# An antibody Fv against a Pseudomonas DUF1987 protein

The binder covers a largely helical face of a DUF1987 domain-containing protein from an unclassified Pseudomonas, where hydrophobic side chains lie among charged ones, together with the adjoining loops. Every structure and every effect on binding described here comes from computation, not measurement.

Target sequence: MENFYIEATATSPEVDFRFDQNLLAMKGESYPENAAAFYAPIVQQLREYLGSREDAQITANIALAYFNSSSTKMLFSIFDALDQAAQMGNRVEVNWYHDEEDETIFEFGEELKADFTAIIFNDHAIAS

Starting Fv: VH: EVQLVESGGGLVQPGGSLRLSCAASGFTLSDYAMHWVRQAPGQGLEWVAYIRLGESITSYADSVKGRFTISADTSKNTAYLQMNSLRAEDTAVYYCARDLLSYFKGAGFDHFGYWGQGTLVTVSS VL: DIQMTQSPSSLSASVGDRVTITCRASQSIIKALAWYQQKPGKAPKLLIYSASKLQSGVPSRFSGSRSGTDFTLTISSLQPEDFATYYCQQDGLESFIFTFGQGTKVEIK

Predicted starting complex, target first:
Amino acid sequence: MENFYIEATATSPEVDFRFDQNLLAMKGESYPENAAAFYAPIVQQLREYLGSREDAQITANIALAYFNSSSTKMLFSIFDALDQAAQMGNRVEVNWYHDEEDETIFEFGEELKADFTAIIFNDHAIAS
Amino acid sequence: EVQLVESGGGLVQPGGSLRLSCAASGFTLSDYAMHWVRQAPGQGLEWVAYIRLGESITSYADSVKGRFTISADTSKNTAYLQMNSLRAEDTAVYYCARDLLSYFKGAGFDHFGYWGQGTLVTVSS
Amino acid sequence: DIQMTQSPSSLSASVGDRVTITCRASQSIIKALAWYQQKPGKAPKLLIYSASKLQSGVPSRFSGSRSGTDFTLTISSLQPEDFATYYCQQDGLESFIFTFGQGTKVEIK
Repeated sequence: MENFYIEATATSPEVDFRFDQNLLAMKGESYPENAAAFYAPIVQQLREYLGSREDAQITANIALAYFNSSSTKMLFSIFDALDQAAQMGNRVEVNWYHDEEDETIFEFGEELKADFTAIIFNDHAIAS
Repeated sequence: EVQLVESGGGLVQPGGSLRLSCAASGFTLSDYAMHWVRQAPGQGLEWVAYIRLGESITSYADSVKGRFTISADTSKNTAYLQMNSLRAEDTAVYYCARDLLSYFKGAGFDHFGYWGQGTLVTVSS
Repeated sequence: DIQMTQSPSSLSASVGDRVTITCRASQSIIKALAWYQQKPGKAPKLLIYSASKLQSGVPSRFSGSRSGTDFTLTISSLQPEDFATYYCQQDGLESFIFTFGQGTKVEIK
């Protein structure tokens, strides 16, 4: 399937899914005007890609400087898809990046880590 | 204490309109998601509409999309359901409900923690 | 839309019985499921949220569990006040669409 790209806006992240390299990335801030419309194609593409993989080594880099309440639902859906792919025999490594002073993003990462135990979750605190 | 009080129900002819109100107290409306849920006589629960005012999100069940509009007035701490083009199958008790927890306390899921006592809408000729 | 298949639609039980009610989601909803109790003429009451978390003030005889897309509400020892109708409810996550199961009426045997 073709690689999937969405350009960042002031209110929505860059999405860069390089399926041919098993490299997934999201970067920026997430408070889109219509979270359902923004995230629906992203989650659809991700589920299709992950469902077609066995014994792959998949890396996801998540660097969201901010995200709102509706975006947390989408992050749970994304992590669930990654976790299911890991349970199906893939090696799924997730790098979670946050400002070291942003305890809210760190704490949400800890919630994801606790709920999705098949993935390899790496926390990365970045100096501001 | 959280309280939700619905009003505005009544008898209306098919094709008519009603506006339901949900007066909220004990919390700030824009800090939470609000829902309308209905129950036809002898039937189960049906979710109708959703608003998260602080994030400018609304959504609707397919059965009411295009006919119903959820809104809120922060100065009155009140949510509304504008119901147009009413049909006999819209006959139900209408509840408003608030989400239970904030984003980081409930894993970001919308579950109906607080309910009003409902207001009856009867659509009959 | 995500469909919730709730079973059974009704059951008869005696005080002291162990009662189980199930909901199956048509696709993954993670743990985004709640259970509600409704008595005639009253608004629903939240029992369980996030699949397994007990709401404040709800007796510990109520519990919830998840296995994949299958969710279970258990009443370990049925009490007279537990005769009611029970509903599951899902959060559609990215869709912002919410649905209930069709309900399970628990009646005295």

Binder residues are marked HC (heavy chain) or LC (light chain), and unmarked residues belong to the target. Numbering is sequential along each chain. Each design is made from, and compared with, the best so far, called the parent sequence.

## The helix around K73 and the loop before it

The first design combines HC S56→G, HC D110→K and LC L93→Q. The serine grazes E33, while the aspartate forms a salt bridge with K73 and the leucine rests against it. Computed binding goes down sharply, and no reliable bound structure emerges. Facing K73 with another lysine is a plausible cause, though that change is not isolated.

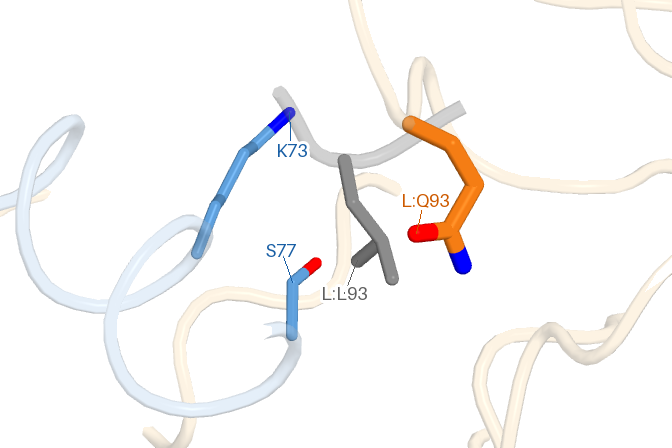
LC L93→Q is overlaid on the parent's pose near K73 and S77, with the old side chain gray, the new one orange and target residues blue. Throughout, dashed lines are the polar contacts of just the one model drawn; the text counts only contacts that most of the models share.

HC F109→I replaces a CDR-H3 ring that lies against F76. This design is predicted to bind more weakly. Isoleucine still reaches F76, which suggests that a branched aliphatic group fits it less well than an aromatic ring does.

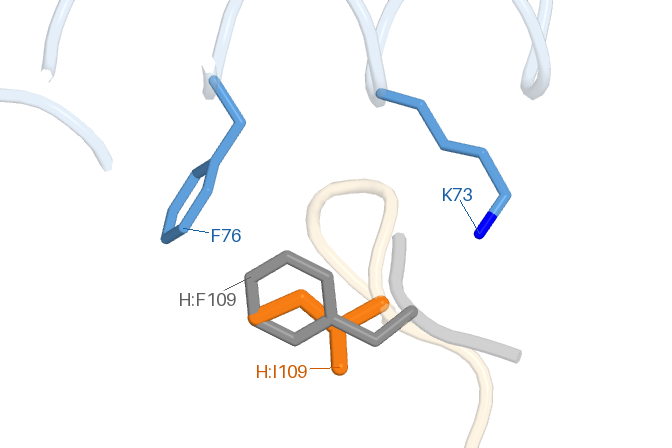
HC F109→I is shown with K73 and F76.

HC D110→N, LC L93→I and LC F98→R all surround K73, which the old residues meet through a salt bridge, packing and a glancing contact, respectively. The combination underperforms in silico. The bridge is gone, isoleucine makes only faint contacts, and HC E55 loses its hydrogen bonds to S70. Arginine also brings positive charge close to K73, probably repelling it.

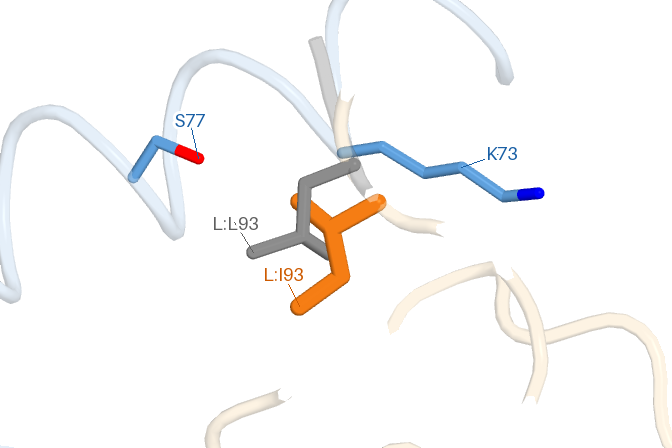
LC L93→I is shown with K73 and S77.

Next come HC E55→N, HC F104→S and HC A107→Y. The CDR-H2 glutamate lies against N68 and S69 and hydrogen-bonds to S69 and S70, the phenylalanine contacts T104, and the alanine brushes F76 and E111. The result is expected to be a much weaker binder. It cannot be placed confidently on the target, so lost hydrogen bonds, lost packing and crowding by tyrosine all remain possible causes.

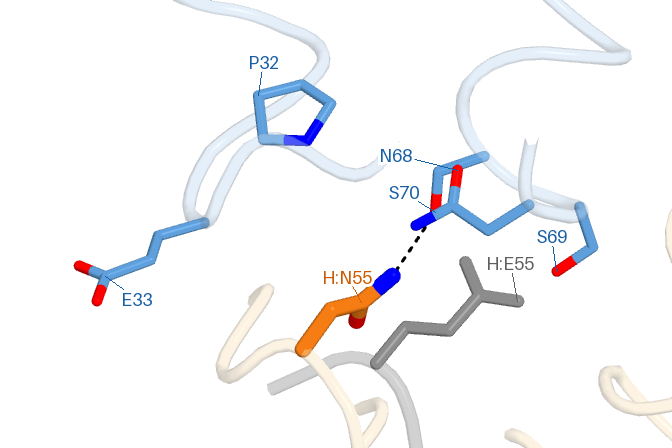
HC E55→N is shown with P32, E33, N68, S69 and S70.

HC G108→N adds a side chain where glycine only skims T72 and K73. Computed binding is essentially unchanged, and the parent sequence stays. Asparagine hydrogen-bonds to T72 and E111 and touches F76, but the cost of stripping water from its amide may cancel those gains.

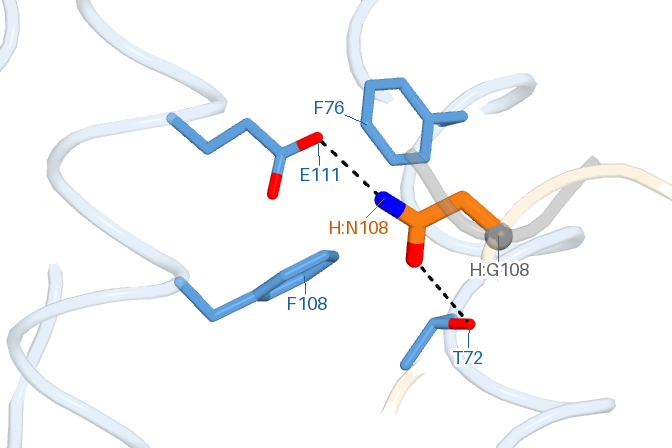
HC G108→N is shown with T72, F76, F108 and E111.

## The polar rim and the CDR-H3 contacts

HC E55→G, LC K31→R and LC E94→S alter three polar sites. HC E55 bonds to S69 and S70, LC K31 pairs with E111 and D115, and LC E94 bridges to R47 while contacting M74 and S77. The design is predicted to bind far more weakly, with no dependable pose. Removing two well-connected glutamates seems a likelier cause than the arginine, which preserves its site's charge.

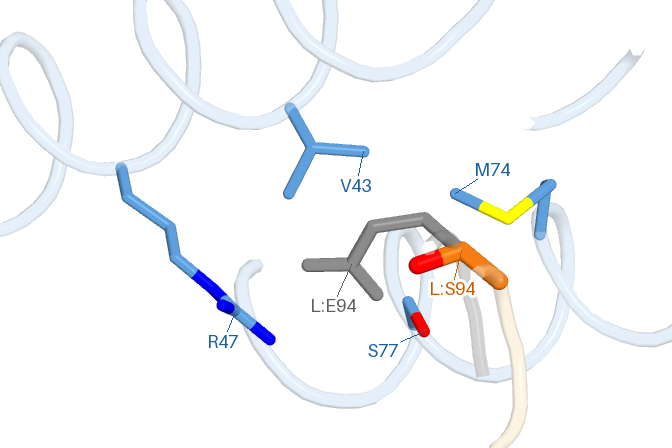
LC E94→S is shown with V43, R47, M74 and S77.

HC Y103→E exchanges a ring lying on S69 and T72 for an acid. Computed binding goes up, and this becomes the parent sequence. Glutamate hardly reaches S69, and HC E55 stops packing there, while HC S56 settles against E33. These contacts do not clearly explain the gain.

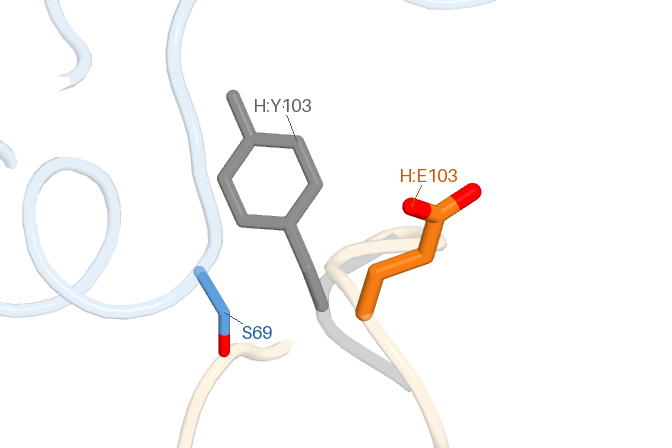
HC Y103→E is shown beside S69, with the old binder overlaid on the new pose.

HC F104→H, HC G106→S and LC F96→Y are made together. In the current parent, HC F104 rests on F67 and F108, HC G106 grazes F108 and E111, and LC F96 sits among A36, S70, K73 and M74. In silico, the design underperforms by a wide margin. Serine gains contacts with F67 and T72, but histidine holds no lasting contact and tyrosine keeps only A36 and K73. Lost hydrophobic packing at either ring could be responsible.

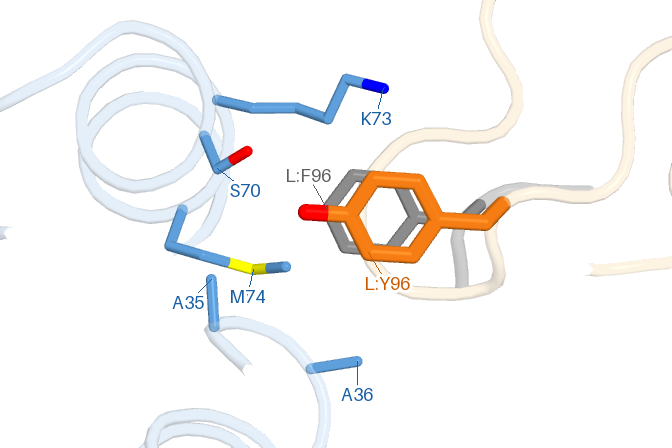
LC F96→Y is shown with A35, A36, S70, K73 and M74.

HC F109→L puts leucine in place of the ring that meets F76. A weaker binder is expected. Like isoleucine, leucine keeps the contact, so both results point to a preference for a larger, flat partner for F76. A new salt bridge from LC K53 to E111 apparently does not compensate.

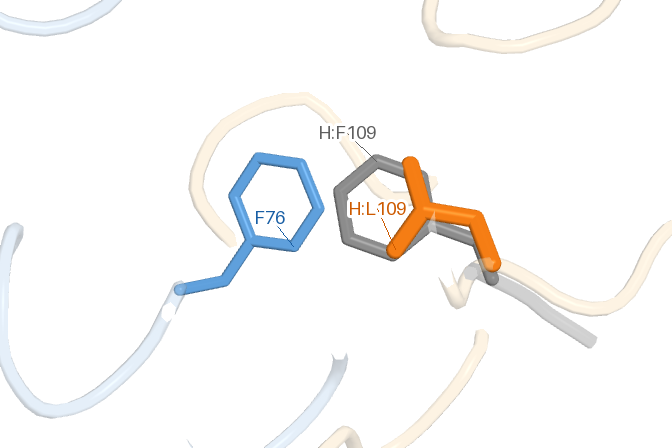
HC F109→L is shown with F76.

HC K105→V replaces a lysine that has no persistent target contact. Predicted binding stays level, and the change is not kept. Valine nestles against Y66, F67, T104 and I105, and why this added packing brings no benefit is unclear.

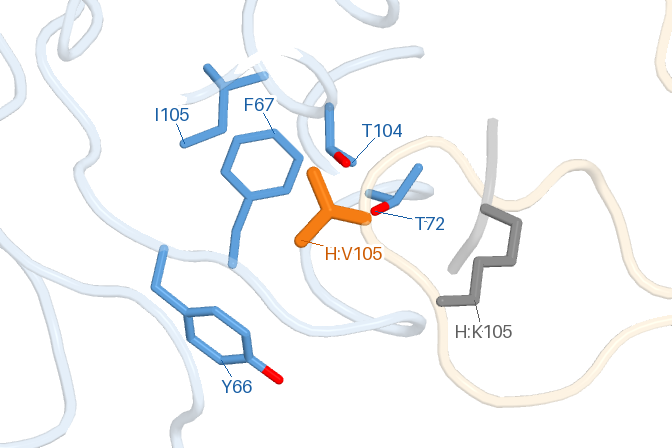
HC K105→V is shown with Y66, F67, T72, T104 and I105, with the old binder overlaid on the new pose.

## The F67 patch and the D80 edge

HC E103→T and HC G106→P accompany LC I30→V. The glutamate lightly touches S69, the glycine skims F108 and E111, and the isoleucine lies on F76, D80 and F116. This design is predicted to bind more tightly, and all three changes carry forward. The threonine backbone hydrogen-bonds to S69, proline sits against F67 and T104, and valine retains D80 and F116. In CDR-H2, HC E55 loses some contacts as its neighbours gain others with E33, N34 and S70. Proline may stiffen CDR-H3 in a suitable shape, but the contributions cannot be separated.

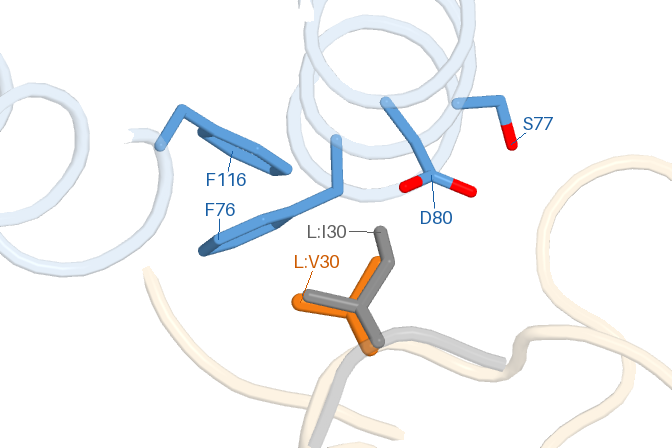
LC I30→V is shown with F76, S77, D80 and F116.

Another design joins HC F112→M, LC S28→R and LC G92→D. Of the old residues, only the CDR-L1 serine steadily engages the target, through a hydrogen bond to D80. The design outperforms the parent sequence in silico and replaces it. Arginine forms a salt bridge with D80 and leans on Q84, while methionine and aspartate make no stable contact. HC P106 also gains I105, and LC E94 packs against S77. The new charge pair is the most visible explanation, although the other changes may act indirectly.

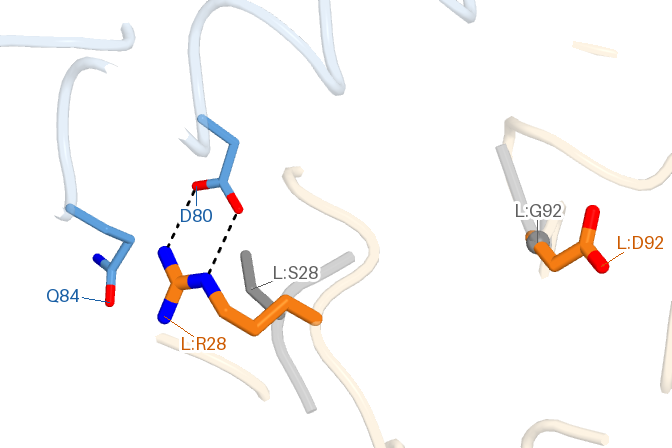
LC S28→R and LC G92→D are shown with D80 and Q84.

HC F104→W enlarges a residue that now engages Y66 through a backbone hydrogen bond. Computed binding barely moves, so phenylalanine stays. Tryptophan makes the same bond, and its larger ring seems to find nothing further to grip.

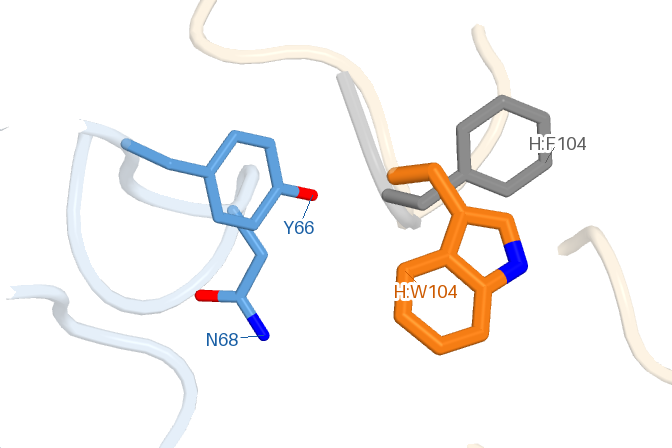
HC F104→W is shown with Y66 and N68.

## The flanks near R47 and E33

HC K105→Q, LC R28→T and LC E94→S replace, in order, a residue that now pairs backbone to backbone with S69, the salt-bridge partner of D80, and that of R47. Computed binding goes down steeply. Glutamine preserves the backbone bond, but threonine only brushes D80 and Q84, and serine retains just M74. The loss of both salt bridges probably accounts for much of the drop.

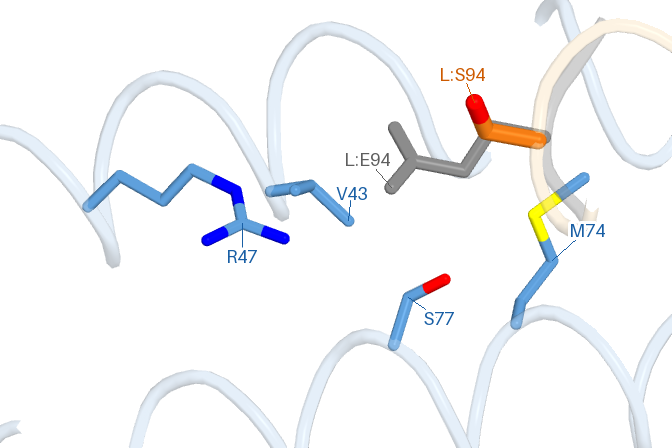
LC E94→S is shown with V43, R47, M74 and S77.

HC E55→D, HC I57→T and LC V30→S each shrink a side chain. The glutamate hydrogen-bonds to N68 and S70, the isoleucine rests on N34, and the valine contacts F76, D80 and F116 in this parent. The design is expected to be a far weaker binder. Aspartate keeps S70 and meets E33 but loses N68, threonine leaves N34, and serine has no steady partner. Shorter reach and lost nonpolar surface may both contribute.

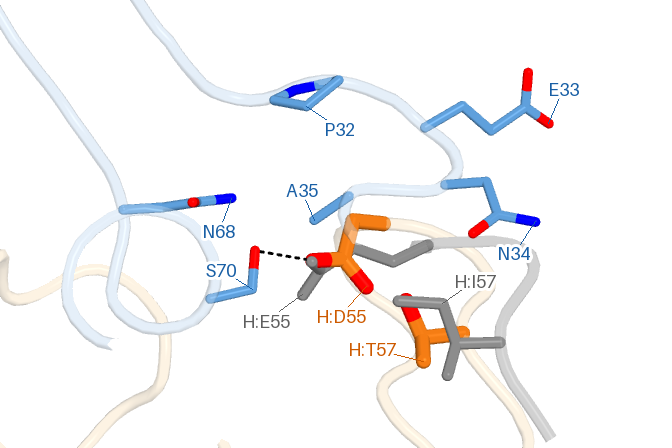
HC E55→D and HC I57→T are shown with P32, E33, N34, A35, N68 and S70.

HC E55→S, HC G108→L and LC E94→D act on the glutamate bonded to N68 and S70, the glycine skirting S69, T72 and K73, and the glutamate paired with R47. This combination is predicted to bind much more weakly, and its placement on the target is uncertain. The shortened side chains may miss their partners, or leucine may crowd the helix.

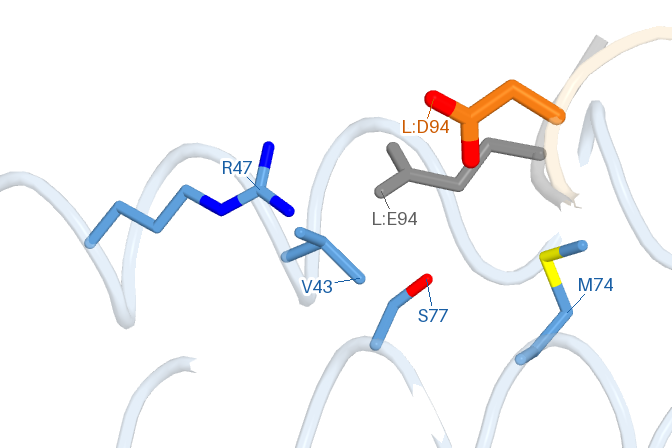
LC E94→D is shown with V43, R47, M74 and S77.

## The interface as a whole

The best design carries HC Y103→T (by way of glutamate), HC G106→P, HC F112→M, LC S28→R, LC I30→V and LC G92→D. It is expected to be a much stronger binder than the starting Fv, and its interface is modelled with confidence.

Final Fv: VH: EVQLVESGGGLVQPGGSLRLSCAASGFTLSDYAMHWVRQAPGQGLEWVAYIRLGESITSYADSVKGRFTISADTSKNTAYLQMNSLRAEDTAVYYCARDLLSTFKPAGFDHMGYWGQGTLVTVSS VL: DIQMTQSPSSLSASVGDRVTITCRASQRIVKALAWYQQKPGKAPKLLIYSASKLQSGVPSRFSGSRSGTDFTLTISSLQPEDFATYYCQQDDLESFIFTFGQGTKVEIK

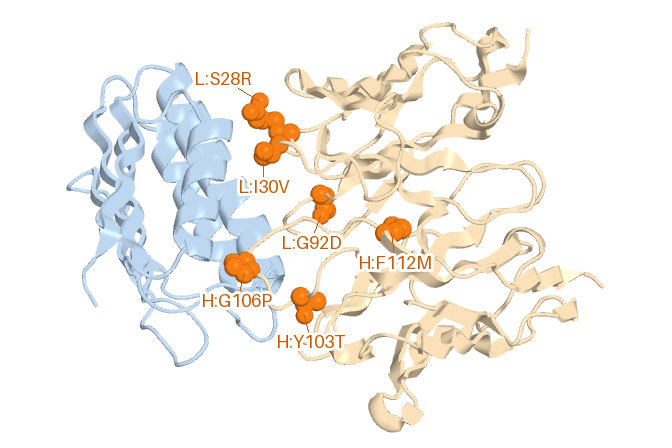
The whole final complex is shown with the target pale blue, the binder pale orange and side chains that differ from the start as orange spheres.

The predictions favor a binder that answers the target's charges: acids at HC 110 and LC 91 for K73, glutamate at LC 94 for R47, arginine at LC 28 for D80, and lysine at LC 31 for E111 and D115. They favor phenylalanine at HC 109 against F76 and at LC 96 against A36 and M74, with a nonpolar residue at LC 30. Along the Y66–S70 stretch, the preferred model uses glutamate at HC 55, proline at HC 106 and hydrogen bonds from the CDR-H3 backbone.

The predictions disfavor leucine or isoleucine at HC 109. On the less direct evidence of combined changes, they also disfavor positive charge beside K73 and shorter side chains at HC 55 or LC 94.